The target is a serine/threonine protein kinase from Bradymonadales, or possibly one domain of it.

Target sequence: MIFRSNCLLKRALLGSLLAISLSTAACADFQITTPDQMVEVSKTKDTAADYVAMTHHGVVVRAQTFEVGESRGADAPPASLEFWEQAVMERMRTRGGYALLEKSDIEAASGEKGLRFEFGRDQNGAPYRYTVALFVTDERIHLIEAGGRQDRYDEATAAVDQALESYVIKR

Starting nanobody, numbered sequentially like the target: QVQLQESGGGLVQPGGSLRLSCAASGFTSSILFMRWYRQAPGEEREFVAFILVGTDDTNYADSVKGRFTISRDNGKNTLYLQMNSLKPEDTAVYFCVAYDRFSGKSWGQGTQVTVSS

Co-folded model of the target and the binder:
């Protein structure tokens, strides 16, 4: 069975990837603008990501959403920023060995408040950076992640910030 | 680059109304969304309202929901904020913000709103 993207690209508008790939990825639950320095990867087999873009030096931006309060009964994920803050910290610490460098407030383009986490770790003797932006609404959790080698990430910081600043939560 | 100019601020009594305008000029065809922010003396800037260009989907801060309405004048590149049932805590400088696909965020200079008896 073929994996389907949850996002609509504006590919049908012109029928050309050249014109459309410079525009906006519009999904049912969010909108994000791909920075000029990145290319959308629309045919990834990553079943967890709703949006993926990357630089040609391997700095990746990913967006993923999932429902809260409406999934399978009593096991539904809570609509709590504090709960998901703890979940992000636990996952990055235990699964990835990442150290938290900074935590700050962030605001989606549409005005929702959330949290931004900056993480770092060494991998095979090279430093890596990883950013998580987290928004929790009554209906959905939004995770926007960016990562790569620190030197490449440092070059791409403006693009990562531009992508995060463009993030619109749709209702 | 997009240039923004706010107008319509002033002094109003509690319970009163004001309509703010924000005229956008320059290369406006690539604006993705627009926002109103406000800043009271000694406080951080606060999100007020958002509108998505194209679909006109909106969102509001909880503190203004039901009292304020954001809108756009189709074809004139003007953003509005209709403010009703004004309270003293709405006193602030109000800023218009546009996010352009190519040049990013642009801020207006702000317009003062004062709600006082």

All structures and binding effects here are a model's plausible guesses, and none has been measured.

How does F33L/L52T/Y99F, with one swap in each CDR, compare with the starting nanobody?

Prediction: It scores far below, with no reliable pose, so the start remains the incumbent, the best design so far. Binder F33 lies against target A109, S166 and V168, while Y99 hydrogen-bonds to the backbone of target Q162. Losing the ring or the hydroxyl could matter, but the swaps cannot be separated here.

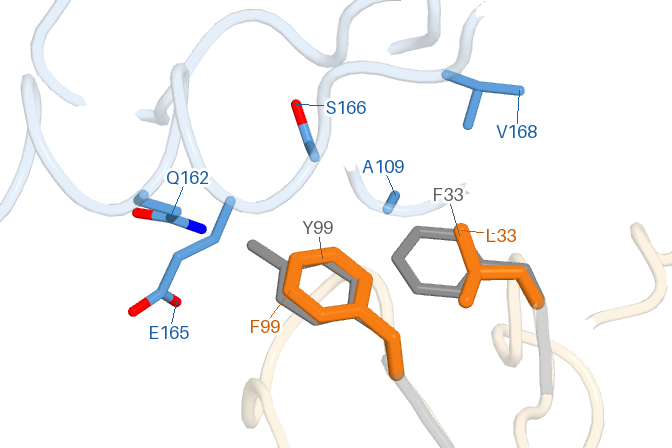
Y99F and F33L overlaid on the incumbent's pose near target A109, Q162, S166 and V168, with old side chains gray, new ones orange and target residues blue. Dashes in these pictures mark polar contacts in a single prediction; only those that persist from model to model count as bonds in the text.

What does F50I/L52V do in CDR2?

Prediction: The variant is predicted to bind much more weakly and has no dependable pose. Binder F50 covers target A109, S110 and V168, whereas L52 only grazes Q31 and V168. Smaller, branched side chains may leave this loop surface poorly covered.

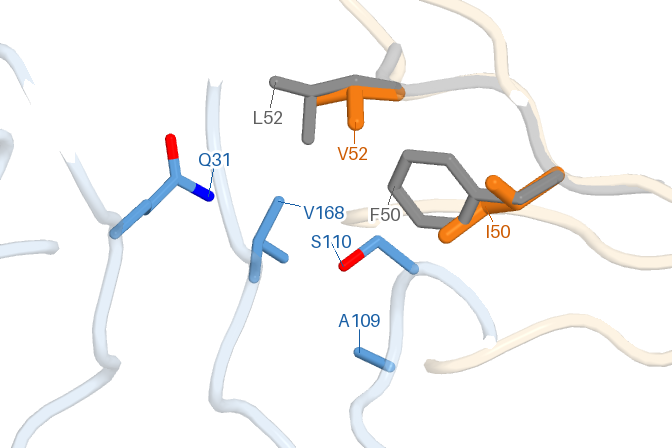
F50I and L52V overlaid on the incumbent's pose, with target Q31, A109, S110 and V168.

What follows from adding a hydroxyl in CDR3 with F102Y?

Prediction: The two designs come out about level, and the incumbent stays. Binder F102 has no consistent partner. The tyrosine rests against target L14 and L22, but this contact brings no evident gain.

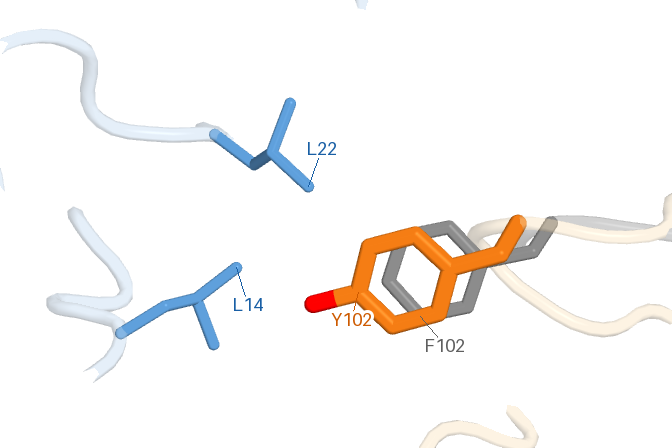
F102Y with target L14 and L22.

How does L32E/L52I/K105F fare across the three CDRs?

Prediction: It falls far behind, and the model cannot place it confidently. Binder L32 sits against target T33, and a carboxylate there may be costly to shield from water. L52 and K105, the latter near target E165, make only glancing contacts, so the cause is uncertain.

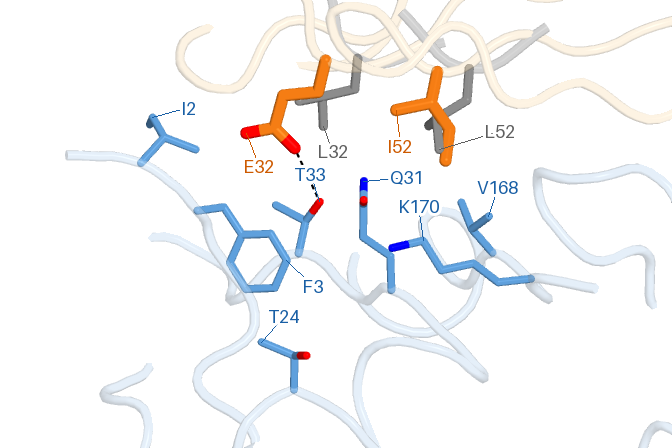
L32E and L52I with target residues including Q31, T33 and V168.

What happens with L32I/L52E/R101F?

Prediction: This combination is computed to be strongly unfavorable, leaving no trustworthy pose. Binder L32 and CDR3 residue R101 both lean on target T33, and both change shape. The glutamate also brings charge near the nonpolar target V168; any of these changes could contribute.

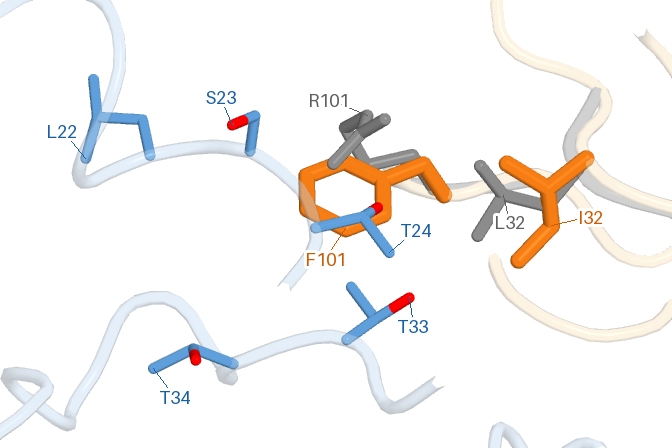
R101F and L32I overlaid on the incumbent's pose, with target S23, T24, T33 and T34.

What is the effect of the polar pair L32S/Y99E?

Prediction: The variant is much less likely to bind, by the model, and finds no clear pose. Binder Y99 rests on S166 in the target's helix. Glutamate removes that ring and may repel nearby target E165, while serine offers T33 less nonpolar surface than leucine.

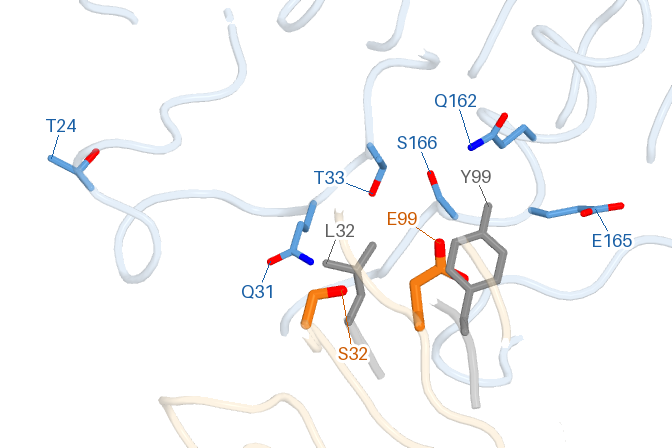
Y99E and L32S with target T33, Q162, E165 and S166.

Where does R35G/R101L/K105Y land, with three positive charges removed?

Prediction: It scores far below the incumbent, with its placement unresolved. Binder R35, in CDR1, forms a salt bridge with E107 on a target strand and hydrogen-bonds to the backbone of A109. Glycine's side-chain-free backbone cannot replace these bonds, a plausible but unisolated cause.

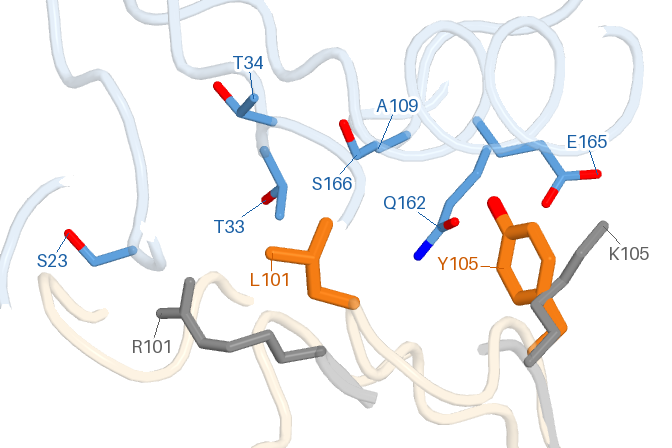
R101L and K105Y overlaid on the incumbent's pose, with target T33, Q162 and E165.

How does the nonpolar set L32V/Y99F/R101I compare?

Prediction: It comes out far behind, without a convincing pose. Both binder residues that rest on target T33 become shorter and branched, and position 99 loses its hydrogen-bonding hydroxyl. This variant alone cannot show which change matters.

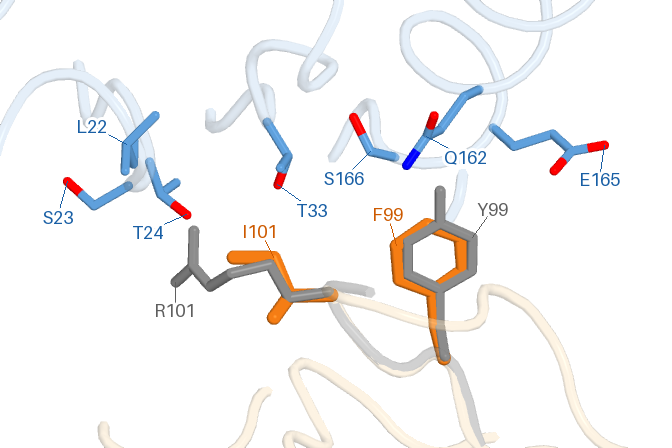
R101I and Y99F overlaid on the incumbent's pose, with target T33, Q162, E165 and S166.

What does L52M/N59Y make of CDR2?

Prediction: Binding is predicted to be much weaker, and no firm pose emerges. The small amide of binder N59 hydrogen-bonds to target E112 and the backbone of S110. A bulky tyrosine probably cannot reproduce that geometry, though the methionine may also contribute.

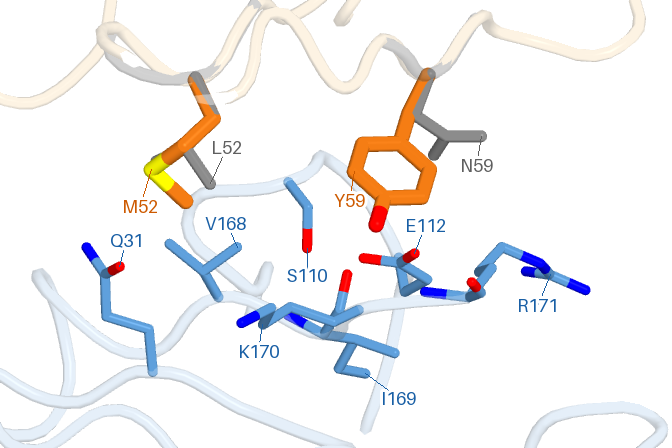
N59Y and L52M overlaid on the incumbent's pose, with target Q31, S110, E112 and V168.

What happens when R35G/Y99S shortens two side chains?

Prediction: The pair is computed to be highly unfavorable, and its pose is uncertain. It removes the binder's arginine from target E107 and A109, and its ring from target S166. Serine keeps a hydroxyl but is probably too short to reach the backbone of Q162.

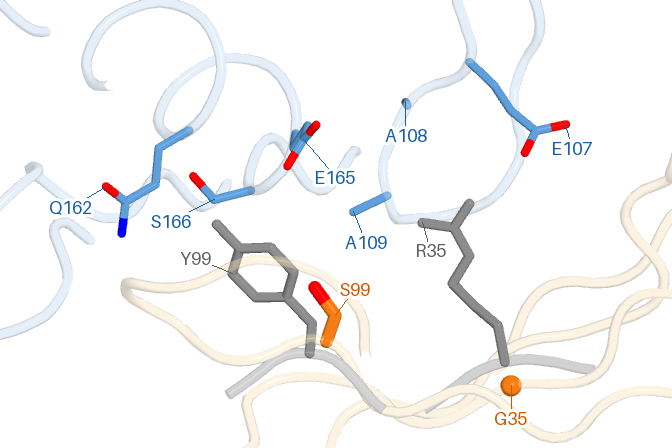
Y99S and R35G overlaid on the incumbent's pose, with target E107, A109, Q162 and S166.

What does Y99F do alone?

Prediction: It scores about the same, leaving the incumbent in place. The hydrogen bond to target Q162 disappears, but the ring lies along Q162, E165 and S166. The hydroxyl therefore seems dispensable, and the earlier losses involving Y99F probably depend on the accompanying swaps.

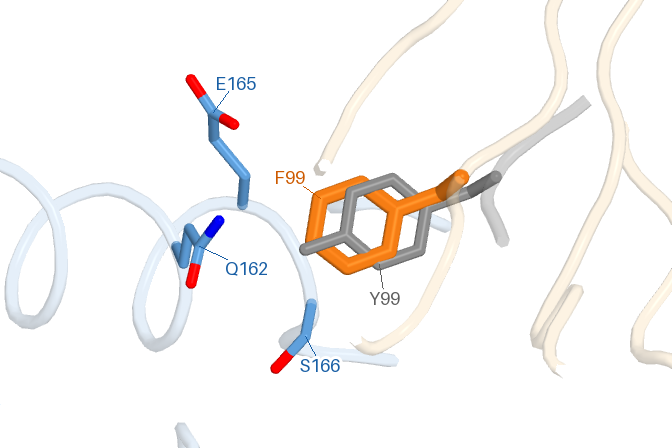
Y99F with target Q162, E165 and S166.

How does it fare in the CDR3 pair Y99F/K105A?

Prediction: This variant comes out ahead and becomes the incumbent, carrying both swaps forward. Binder F99 rests on target E165 and S166, while A105 gives up lysine's slight contact with E165. Since Y99F alone is neutral, K105A appears to make the difference in this pairing. The contacts do not explain why, especially as binder R35 loses its hydrogen bond to target A109.

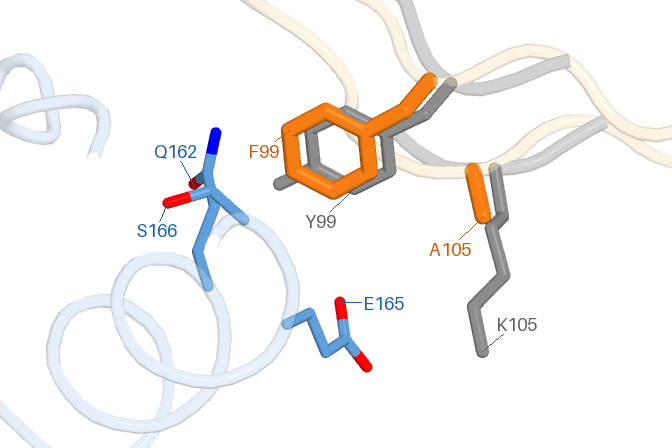
Y99F and K105A with target Q162, E165 and S166.

What does G54D/F102Y/A105L do to this incumbent?

Prediction: It is predicted to bind more tightly, and all three swaps are kept. Binder L105 settles against target E165, R35 regains its bond to the A109 backbone, and F99 also reaches T33. D54, in CDR2, has no consistent target contact, and position 102 skims D36 and Q162 as before. Leucine covering the glutamate's nonpolar stem is a plausible contribution, but no swap is isolated.

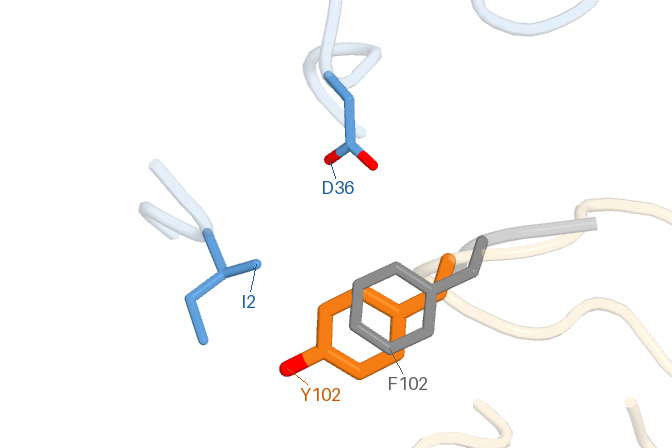
F102Y with target I2 and D36.

What is the effect of R35L alone?

Prediction: The variant scores far below the incumbent and cannot be placed reliably. Leucine's side chain cannot replace the arginine's hydrogen bond to the backbone of target A109. This suggests that the position needs a long polar donor, consistent with both R35G variants.

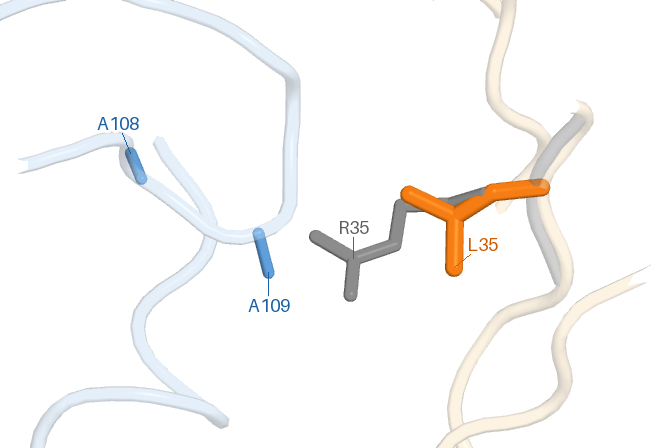
R35L overlaid on the incumbent's pose, with target A108 and A109.

What follows from trimming CDR1 with L32V?

Prediction: The variant is much more likely to bind, by the model, and becomes the incumbent. Valine only brushes target Q31 and T33, where leucine pressed on T33, and binder L52 now packs against Q31. The smaller residue may let neighboring loops seat better. The earlier loss with L32V/Y99F/R101I thus casts suspicion on R101I, although the background differs.

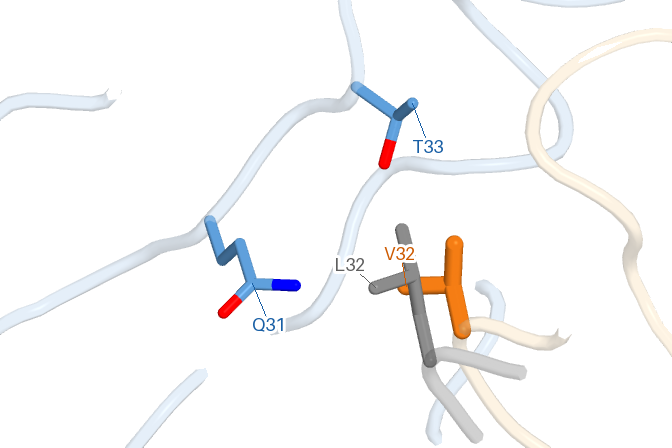
L32V with target Q31 and T33.

How does the neighboring swap F33I fare?

Prediction: It is computed to be very unfavorable, with no credible pose. Binder F33 spans target A109, S166 and V168. Isoleucine is also hydrophobic, so the loss points to a need for the ring's breadth and flat shape, in keeping with the F33L variant.

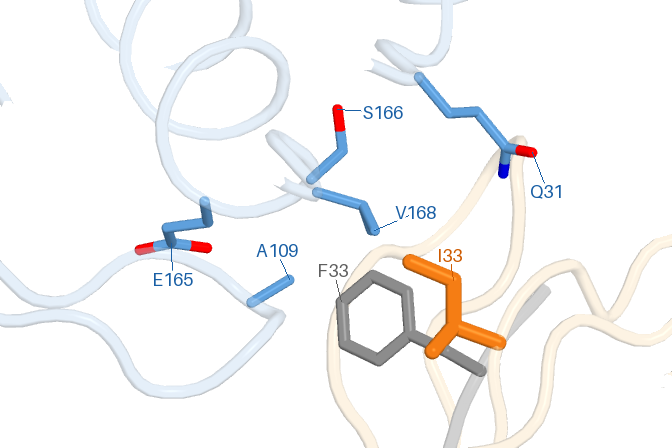
F33I with target residues including A109, S166 and V168.

Where does R35W/F50V/L105F stand?

Prediction: It lands far behind the incumbent, with no settled pose. The binder loses the arginine that bonds to target A109 and the ring covering A109, S110 and V168, while the residue against E165 grows bulkier. The first two changes echo earlier losses, but individual effects remain unknown.

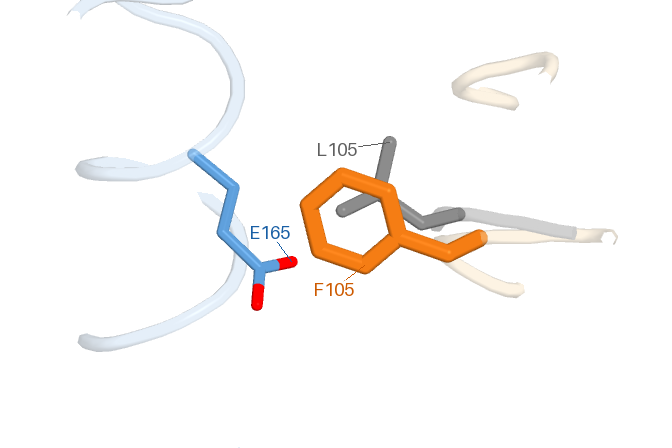
L105F overlaid on the incumbent's pose, with target E165.

What comes of F33D/F99R/L105A?

Prediction: The variant is predicted to bind far more weakly and lacks a reliable pose. Charges replace the binder's rings on the target's A109 and V168 patch and adjoining helix, and alanine shortens the side chain against E165. Any attraction between arginine and target E165 seems insufficient to offset the lost packing.

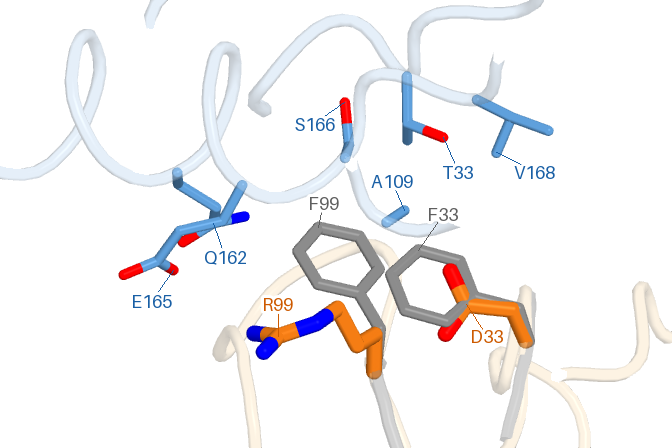
F99R and F33D overlaid on the incumbent's pose, with target A109, E165, S166 and V168.

The best design overall carries L32V/G54D/Y99F/F102Y/K105L. It scores far above the start, and its interface is predicted with confidence.

Final nanobody: QVQLQESGGGLVQPGGSLRLSCAASGFTSSIVFMRWYRQAPGEEREFVAFILVDTDDTNYADSVKGRFTISRDNGKNTLYLQMNSLKPEDTAVYFCVAFDRYSGLSWGQGTQVTVSS

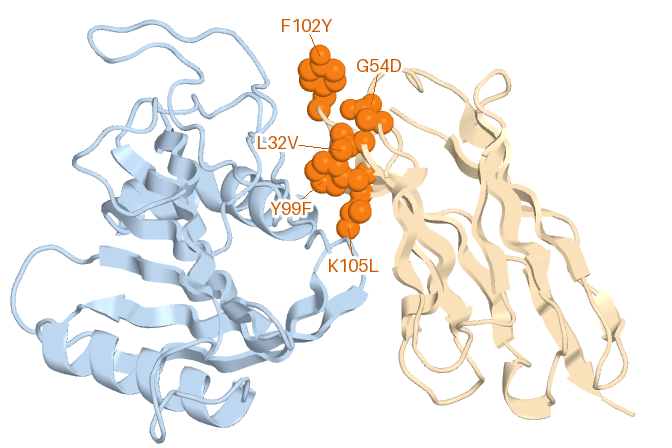
The whole final complex, with the target pale blue, the binder pale orange and side chains differing from the start as orange spheres.

The predictions favor aromatic rings at binder positions 33 and 50, covering target A109 and V168, and at 99, along the helix bearing Q162, E165 and S166. They favor arginine at 35 for the A109 backbone, and retain N59, which finally bonds to the S110 backbone and R171. Framework Y37 hydrogen-bonds to target E107 and F47 packs beside it, though neither is varied.

Around this core, the model prefers a compact valine at 32. The best design also places L52 against target Q31, Y102 against D36 and L105 against E165, and bonds the backbone of R101 to Q162, though the benefit of each is not isolated. The clearest swaps to avoid are those replacing R35 or F33 with aliphatic residues. Shrinking F50, enlarging N59, replacing L52 or R101, and putting charge at 32, 33 or 99 also look unfavorable, but only on the evidence of combined swaps.